The binding site on this bacterial PemK-like protein poses a problem of mixed chemistry. Its strands and loops place lysines beside aromatic and aliphatic side chains, so an antibody must cover nonpolar surface while accommodating nearby positive charge. All structures and changes in binding described here were computed, not measured.

Target sequence: MVGEIYLAQIYFTDLSEYKIRPVLIVKELGDDCMCLQLTSQLNYDGILITNNDLFDGYLKKDSMILMPKNFTLHKSILKKYLARIKLDLIERIMNQLCKALGCV

Starting antibody Fv: VH: QVQLQESGPGLVKPSETLSLTCTVSGGSIDDYLWSWIRQPPGKGLEWIGYIHIDGLTFYNPSLKSRVTISVDTAKNQFSLNLNSVTAADTAVYYCARDGDLDKDDYYMLESLDVWGQGTPVTVSS VL: DIVMTQSPLSLPVTPGEPASMSCRSSQSLLIGKGKNLLDWYLQKPGQSPQLLIYLASKRFSGVSDRFSGSGSGTNFTLKISRVEAEDVGVYYCMQGLQNPLTFGPGTKVDIK

The predicted pose of the binder on its target:
Amino acid sequence: MVGEIYLAQIYFTDLSEYKIRPVLIVKELGDDCMCLQLTSQLNYDGILITNNDLFDGYLKKDSMILMPKNFTLHKSILKKYLARIKLDLIERIMNQLCKALGCV
Amino acid sequence: QVQLQESGPGLVKPSETLSLTCTVSGGSIDDYLWSWIRQPPGKGLEWIGYIHIDGLTFYNPSLKSRVTISVDTAKNQFSLNLNSVTAADTAVYYCARDGDLDKDDYYMLESLDVWGQGTPVTVSS
Amino acid sequence: DIVMTQSPLSLPVTPGEPASMSCRSSQSLLIGKGKNLLDWYLQKPGQSPQLLIYLASKRFSGVSDRFSGSGSGTNFTLKISRVEAEDVGVYYCMQGLQNPLTFGPGTKVDIK
Repeated sequence: MVGEIYLAQIYFTDLSEYKIRPVLIVKELGDDCMCLQLTSQLNYDGILITNNDLFDGYLKKDSMILMPKNFTLHKSILKKYLARIKLDLIERIMNQLCKALGCV
Repeated sequence: QVQLQESGPGLVKPSETLSLTCTVSGGSIDDYLWSWIRQPPGKGLEWIGYIHIDGLTFYNPSLKSRVTISVDTAKNQFSLNLNSVTAADTAVYYCARDGDLDKDDYYMLESLDVWGQGTPVTVSS
Repeated sequence: DIVMTQSPLSLPVTPGEPASMSCRSSQSLLIGKGKNLLDWYLQKPGQSPQLLIYLASKRFSGVSDRFSGSGSGTNFTLKISRVEAEDVGVYYCMQGLQNPLTFGPGTKVDIK
């Protein structure tokens, strides 16, 4: 699961509304996983991802992997597999996430 | 009007490689997913895999070790290679377009909206 | 893999009368906001499959309004309001939620 991108049902703090958004899995936590959101809005801080960064699958649009915002999701809300990123990109993401969280 | 046509040998010997080509006419090969599907005689449909123009693929795990799908943008074609065939690979082979029927920002709806006419392939000595 | 089942496997019909068939998936095909990743295809005798319905209920371009799809989650229905001779063939459902894409075994519609 780590390095895989799924469509997920994401509930924000405004209670009953949810959005269907792509998320990147960065760590498994039993029945849960730690995720980063993707957006097609390329002006946010994060890592740009294109289809050249994928090992398999397909993203319809170039996307930004948003950081440092992350969330823990139950695996059952992961709906459709979209893609898997290349191994070297996983390592770069983990390094940048660690820096953004203050892990030196 | 987009049209797809499969071509390739109708007879392949066991242990050899099955090679098929799908020619796309009346439209460009970009901005879609392009699939191969097969149907053994008197049986149902089995999805083989897809390719995007960027070369990204996804293969049915049941066939993944033996299958390669490729694209030739200059010829507006995509191709199927299936290695080490047996009699179980005897089928009609279809190419199809995965349409973008749900205009979402993130995923392509994998609905097969245009199909080739199919090409029968027999694996026999 | 998501297993698709269909019932009945054989459906004899009388022209001019309605027909109905069902499709069931081993997992929910609902991704949210009423979107179910379920397609219906018709394969007429000697022809390639053709798309009839996508997103469980949306008719593909050029498909007669005699065809309607309904259902959500794991249970789906295709209806033909008035059967015509040209409707003969095998109707397949397909799920688009999970690769590999998987088809049901088909419902063979024949004139009785």

Residues are numbered sequentially along each chain, and binder residues are identified as heavy or light. Each variant was built on and compared with the reference, the best design up to that point.

## Variant 1: heavy L33P/D100Y

Heavy Leu33 in CDR-H1 rested against target Tyr58, and heavy Asp100 in CDR-H3 formed a salt bridge with target Lys60. What L33P/D100Y produced was far weaker predicted binding, and the starting design remained the reference. No reliable complex emerged. Proline may have distorted the loop, and tyrosine could not replace the charge, but these effects were not separated.

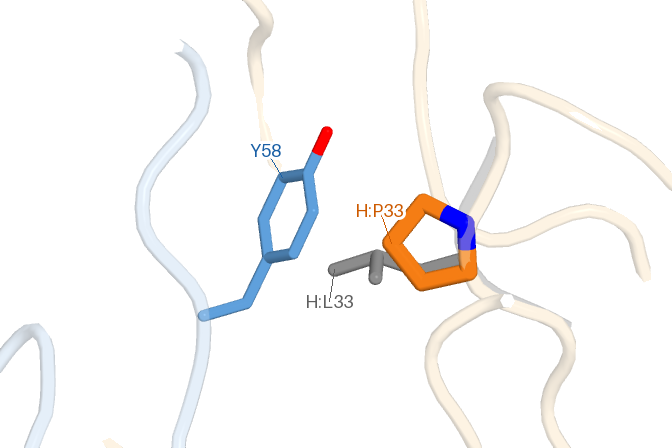
Heavy L33P laid onto the earlier pose near target Tyr58, with the old side chain gray, the new one orange and target residues blue. Each close-up shows one of several predicted models, with close polar atoms joined by dashes; the text follows the consensus of the predictions, so the two can differ.

## Variant 2: heavy Y106E, light K33I

Heavy Tyr106 in CDR-H3 lay against target Arg21, Pro22, Thr39 and Ser40. Light Lys33 in CDR-L1 contacted target Tyr18 and hydrogen-bonded to it through the backbone. In this variant, predicted recognition was much poorer, and the pair was dropped. The binding mode was uncertain. Glutamate may have been a poor substitute for a broad ring, although K33I could also have contributed.

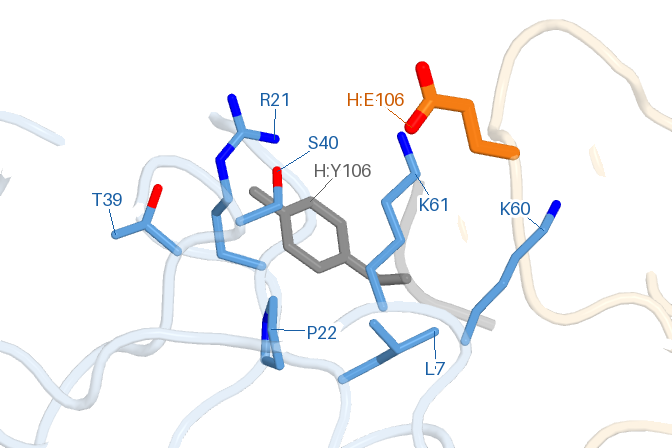
Heavy Y106E laid onto the earlier pose, with target Arg21, Pro22, Thr39 and Ser40.

## Variant 3: light I31L/G32E

In CDR-L1, light Ile31 touched target Lys79, while light Gly32 only grazed target Gln9, Tyr18 and Ile20. Per the model, binding moved upward, and I31L/G32E became the reference. Light Leu31 met target Leu7 and Ile20, its backbone bonding to target Gln9, and light Glu32 also reached Ile20. Better coverage of this aliphatic patch plausibly outweighed losses elsewhere, including the hydrogen bond from heavy His52 to target Tyr58.

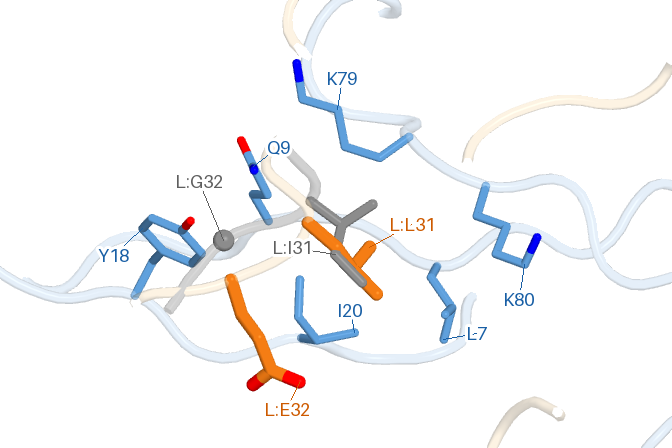
Light I31L/G32E with target Leu7, Gln9, Tyr18 and Ile20.

## Variant 4: heavy T57H

Heavy Thr57 in CDR-H2 shared a backbone-to-backbone hydrogen bond with target Gly57. With T57H applied, predicted binding was reduced, and the reference was kept. Histidine made the same bond, so the contacts did not explain the decline.

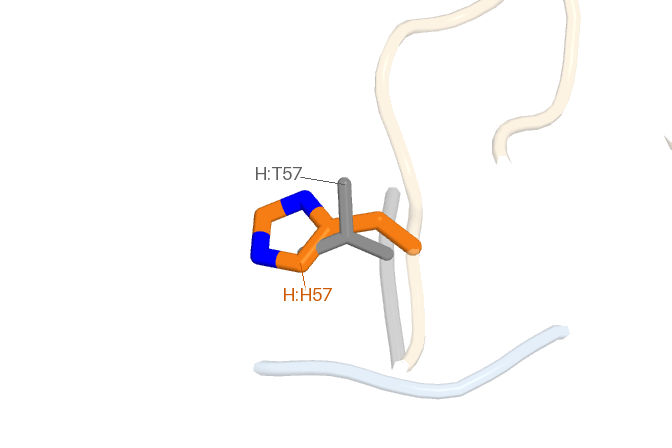
Heavy T57H, with no target residue close enough to be drawn.

## Variant 5: heavy Y107L, light L31Y

Heavy Tyr107 in CDR-H3 touched target Leu7 and Lys80, while light Leu31 covered target Leu7 and Ile20 and bonded to target Gln9. With both mutations in place, the antibody was expected to bind worse, and neither was retained. Both replacements kept their nonpolar partners, but light Tyr31 lost the Gln9 bond. New hydrogen bonds, including one from the heavy Leu107 backbone to target Lys60, apparently did not compensate.

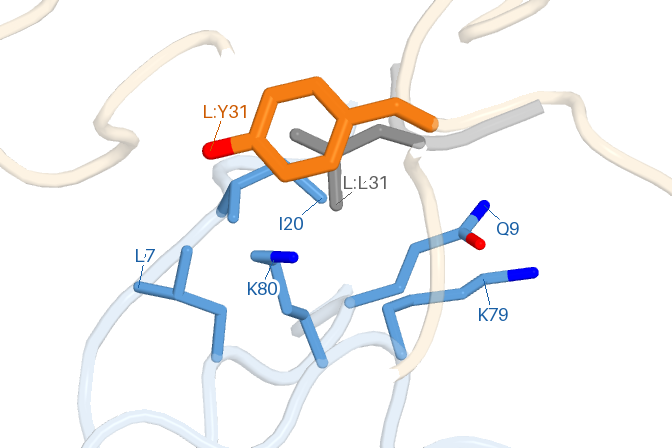
Light L31Y with target Leu7, Gln9 and Ile20.

## Variant 6: light L97I

Light Leu97 in CDR-L3 made only marginal contact with target Lys79 and Lys80. L97I left predicted binding essentially unaltered and was not adopted. Isoleucine was equally peripheral, which probably made the change in branching unimportant.

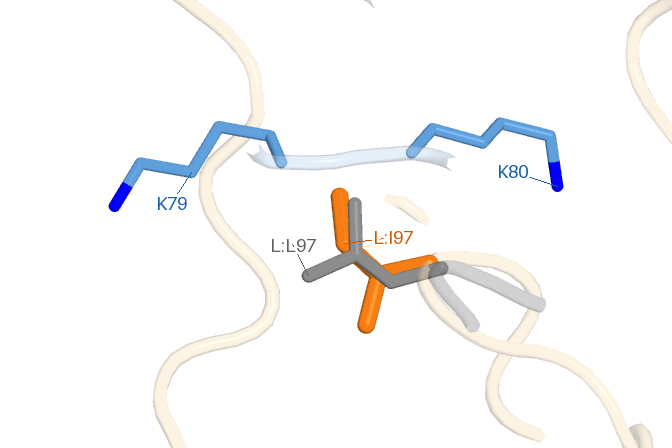
Light L97I with target Lys79 and Lys80.

## Variant 7: light E32L

Light Glu32 leaned on target Ile20. In the E32L variant, modelled recognition was poorer, so glutamate stayed. Leucine touched the same residue, and the contacts offered no explanation. A carboxylate may have better suited a partly exposed position on this basic surface.

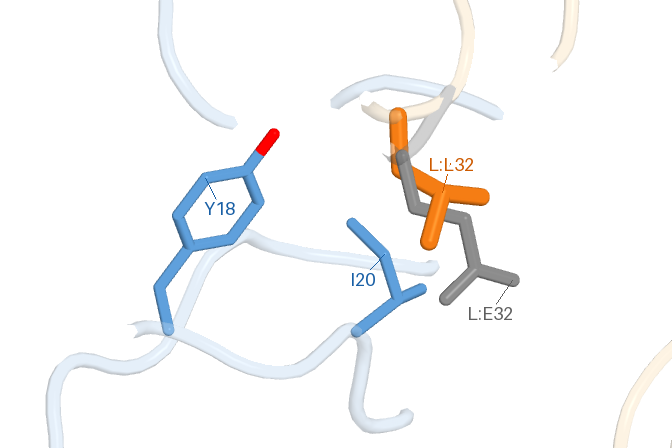
Light E32L with target Tyr18 and Ile20.

## Variant 8: heavy M108P, light E32I/L97I

Heavy Met108 in CDR-H3 contacted target Tyr58 through its side chain and a backbone hydrogen bond. Light Glu32 touched target Ile20, and light Leu97 skirted target Lys79 and Lys80. Computed binding moved downward, leaving the reference unchanged.

Heavy Pro108 lost Tyr58, light Ile32 spread across target Tyr18, Lys19 and Ile20, and light Ile97 stayed peripheral. The salt bridge from heavy Asp105 to target Lys61 and the bond from light Leu31 to target Gln9 disappeared. Loop strain from proline and removal of the glutamate were both plausible causes.

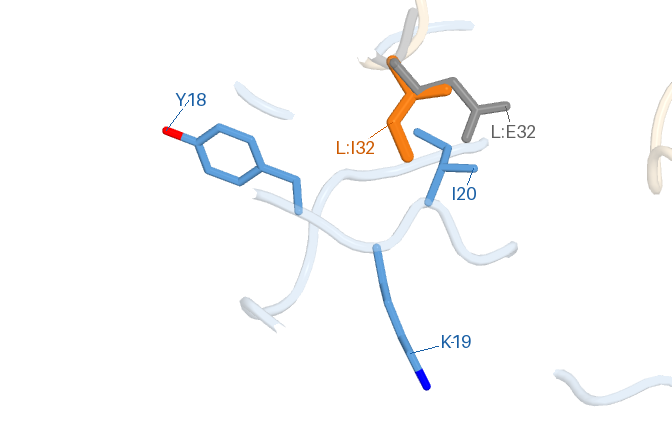
Light E32I with target Tyr18, Lys19 and Ile20.

## Variant 9: heavy L56A/M108S

Heavy Leu56 in CDR-H2 touched target Asn51, Leu54, Asp56 and Gly57, while heavy Met108 engaged target Tyr58. With L56A/M108S applied, predicted binding was enhanced, and this variant became the reference.

Heavy Ala56 met target Asn51 and Tyr58, whereas heavy Ser108 merely brushed target Lys80. Heavy Tyr50 gained contact with target Gly57 and a hydrogen bond to the Tyr58 backbone, and heavy Lys64 no longer lay near the like-charged target Arg84. Together, the smaller side chains may have let this target loop settle against CDR-H2.

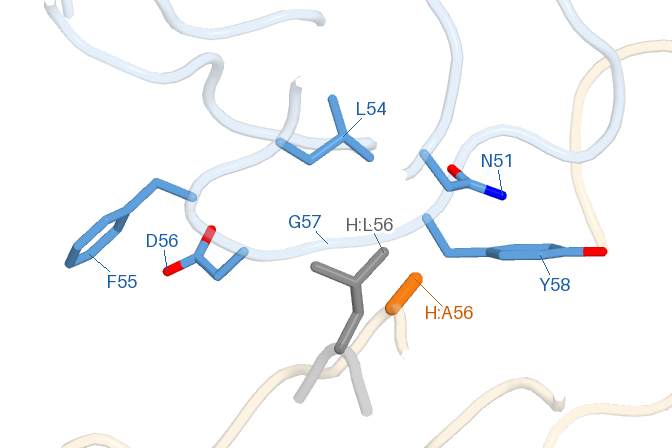
Heavy L56A with target Asn51, Leu54, Asp56, Gly57 and Tyr58.

## Variant 10: heavy Y107F

Heavy Tyr107 lay against target Leu7 and Lys80. With Y107F in place, the antibody was expected to bind about equally well, and tyrosine was kept. Phenylalanine preserved these contacts and reached target Leu82, suggesting that the hydroxyl contributed little.

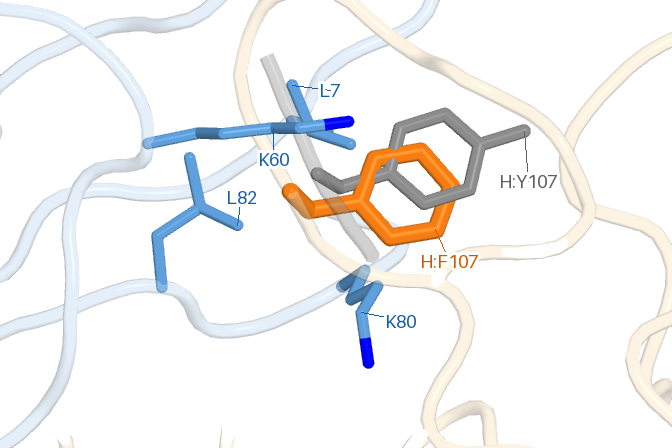
Heavy Y107F with target Leu7, Lys80 and Leu82.

## Variant 11: heavy Y106D, light L97I

Heavy Tyr106 rested on target Pro22, and light Leu97 on target Lys79. The pair produced far weaker predicted binding and was discarded. The complex could not be modelled with confidence. Because L97I alone had been neutral in an earlier background, suspicion fell on Y106D, which, like Y106E, traded a ring for an acid.

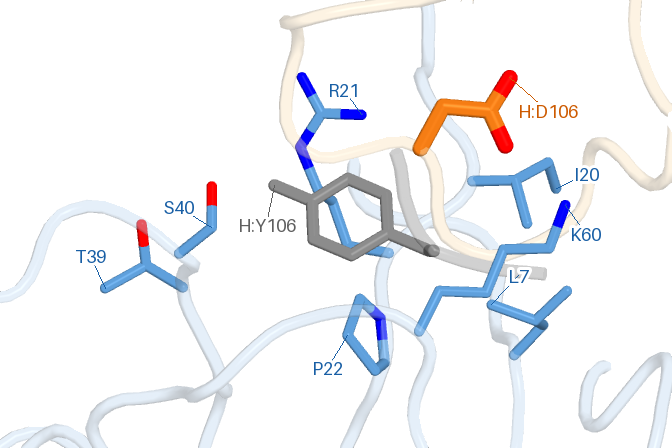
Heavy Y106D with target Arg21, Pro22, Thr39 and Ser40.

## Variant 12: heavy L33V/Y50L

Heavy Leu33 touched target Tyr58. Heavy Tyr50 in CDR-H2 contacted target Gly57 and Tyr58 and hydrogen-bonded to the latter's backbone. In the L33V/Y50L variant, predicted recognition was much poorer, and the reference stood. No dependable pose was obtained. Shortening both side chains and removing the hydroxyl probably left Tyr58 poorly supported.

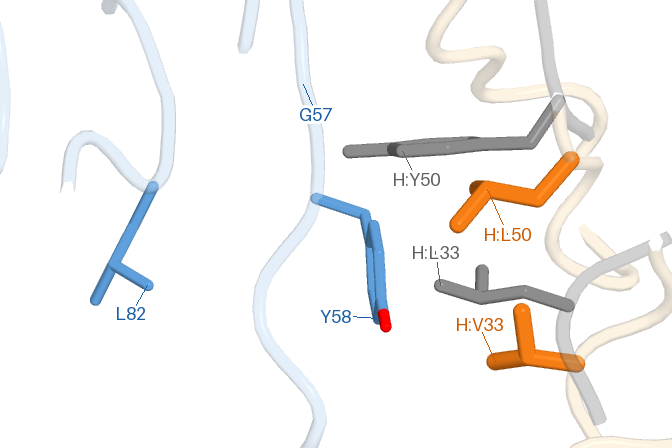
Heavy L33V/Y50L with target Gly57, Tyr58 and Leu82.

## Variant 13: heavy T57H

Heavy Thr57, now beside heavy Ala56, still paired its backbone with that of target Gly57. Per the model, binding after T57H moved upward, and the mutation was carried forward. The backbone bond was again unchanged, so the contacts did not account for the reversal from variant 4. The intervening L56A/M108S may have altered how histidine was accommodated.

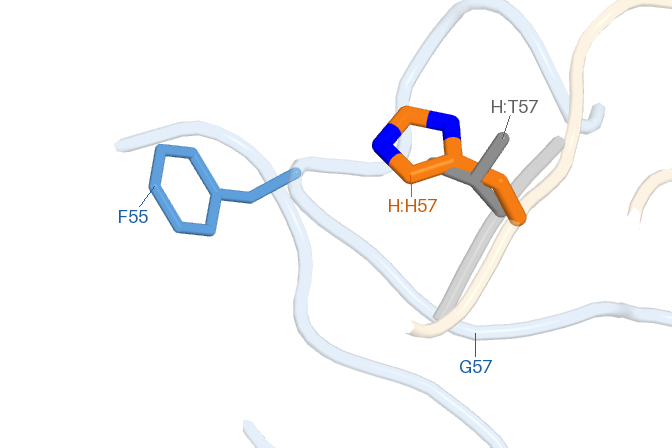
Heavy T57H with target Phe55 and Gly57.

## Variant 14: light G96Q/L97I/Q98L

In CDR-L3, the light Gly96 backbone bonded to target Lys80, light Leu97 touched target Lys79 and Lys80, and light Gln98 bonded to the Lys79 backbone. With all three mutations applied, predicted binding was enhanced, giving a new reference.

Light Gln96 kept the Lys80 bond. Light Ile97 retained its contacts and added a backbone-to-backbone hydrogen bond with target Tyr81, while light Leu98 exchanged the polar contact for packing against that tyrosine. Closer engagement of Tyr81 was a likely reason, though no single mutation could be credited.

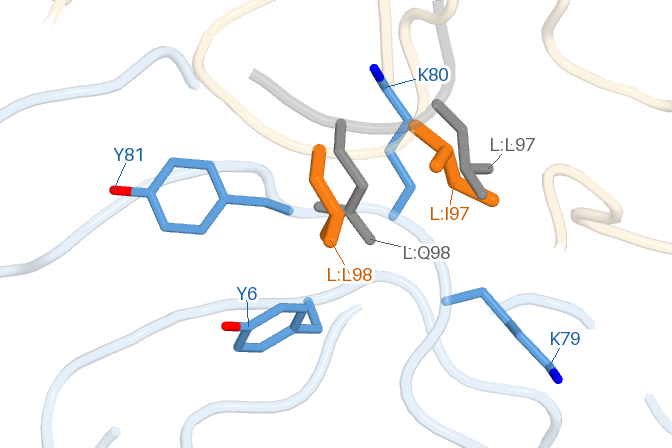
Light L97I/Q98L with target Lys79, Lys80 and Tyr81.

## Variant 15: light E32V/L37E

In CDR-L1, light Glu32 touched target Tyr18 and Ile20, and light Leu37 lay against target Lys80. With E32V/L37E in place, the antibody was expected to bind far worse, and the pair was rejected.

Light Val32 retained only Ile20. Light Glu37 formed a salt bridge with Lys80, but heavy Glu110 lost its own, suggesting that the acids competed. The hydrogen bonds from heavy Tyr50 to target Tyr58 and from light Leu31 to target Gln9 also disappeared.

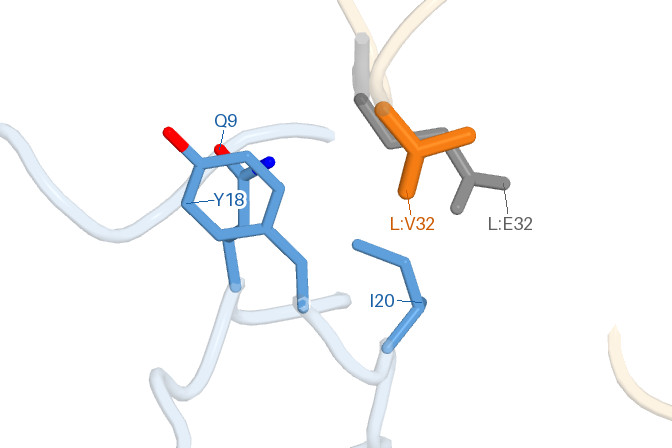
Light E32V with target Gln9, Tyr18 and Ile20.

## Variant 16: heavy D105S, light I97L

Heavy Asp105 in CDR-H3 formed a salt bridge with target Lys61. Light Ile97 touched target Lys79 and Lys80 and shared a backbone bond with target Tyr81. The mutations left predicted binding about the same and were not adopted. Light Leu97 reproduced the isoleucine's contacts. Heavy Ser105 lost the salt bridge, but its backbone bonded to target Lys60, as did those of heavy Asp102 and Lys103 in place of heavy Asp104, possibly offsetting the loss.

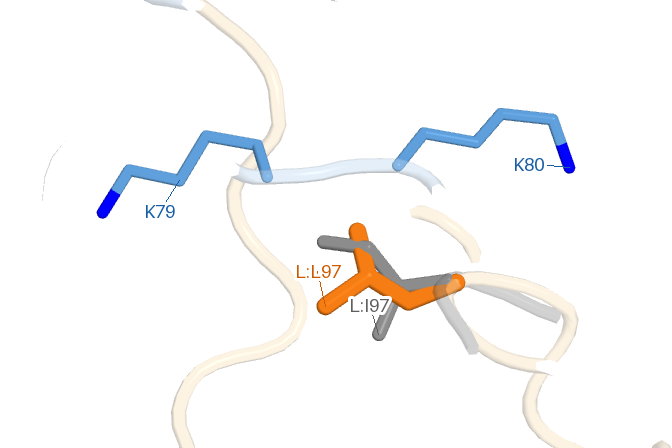
Light I97L with target Lys79 and Lys80.

## Final design and requirements of the site

Variant 14 was the best design overall, with a confidently modelled interface and far better predicted binding than the start. It carried heavy L56A/T57H/M108S and light I31L/G32E/G96Q/L97I/Q98L.

Final sequence: VH: QVQLQESGPGLVKPSETLSLTCTVSGGSIDDYLWSWIRQPPGKGLEWIGYIHIDGAHFYNPSLKSRVTISVDTAKNQFSLNLNSVTAADTAVYYCARDGDLDKDDYYSLESLDVWGQGTPVTVSS VL: DIVMTQSPLSLPVTPGEPASMSCRSSQSLLLEKGKNLLDWYLQKPGQSPQLLIYLASKRFSGVSDRFSGSGSGTNFTLKISRVEAEDVGVYYCMQQILNPLTFGPGTKVDIK

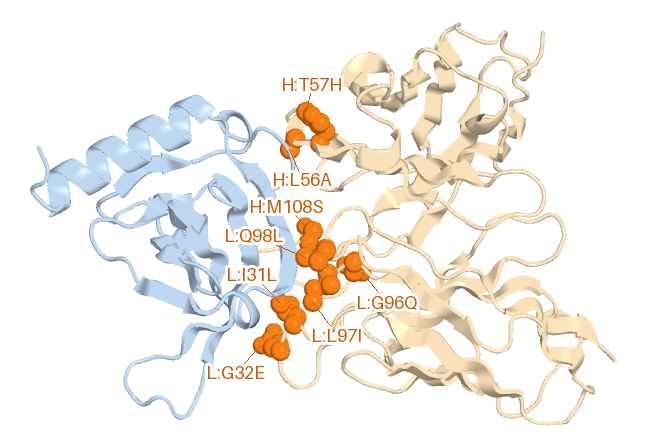
The final complex, with the target pale blue, the binder pale orange and side chains that differ from the start as orange spheres.

The predictions favored surrounding target Tyr58 with heavy Leu33, Tyr50 and His52, alongside small residues at heavy 56 and 108. Histidine at heavy 57 was favored only in that setting. They also favored aromatic rings at heavy 106, against target Arg21 and Pro22, and at heavy 107, against target Leu7 and Lys80. In the light chain, the preferred arrangement was Leu31 and Glu32 over target Ile20, with Gln96, either leucine or isoleucine at 97, and Leu98 along target Lys79 to Tyr81.

Heavy Asp100 and Glu110 supplied charge partners for target Lys60 and Lys80, whereas the salt bridge to target Lys61 appeared replaceable. The predictions argued against aliphatic residues at light 32 and, from combined mutations only, against acids at heavy 106 or light 37, proline at heavy 33 or 108, and shortening heavy Leu33 and Tyr50.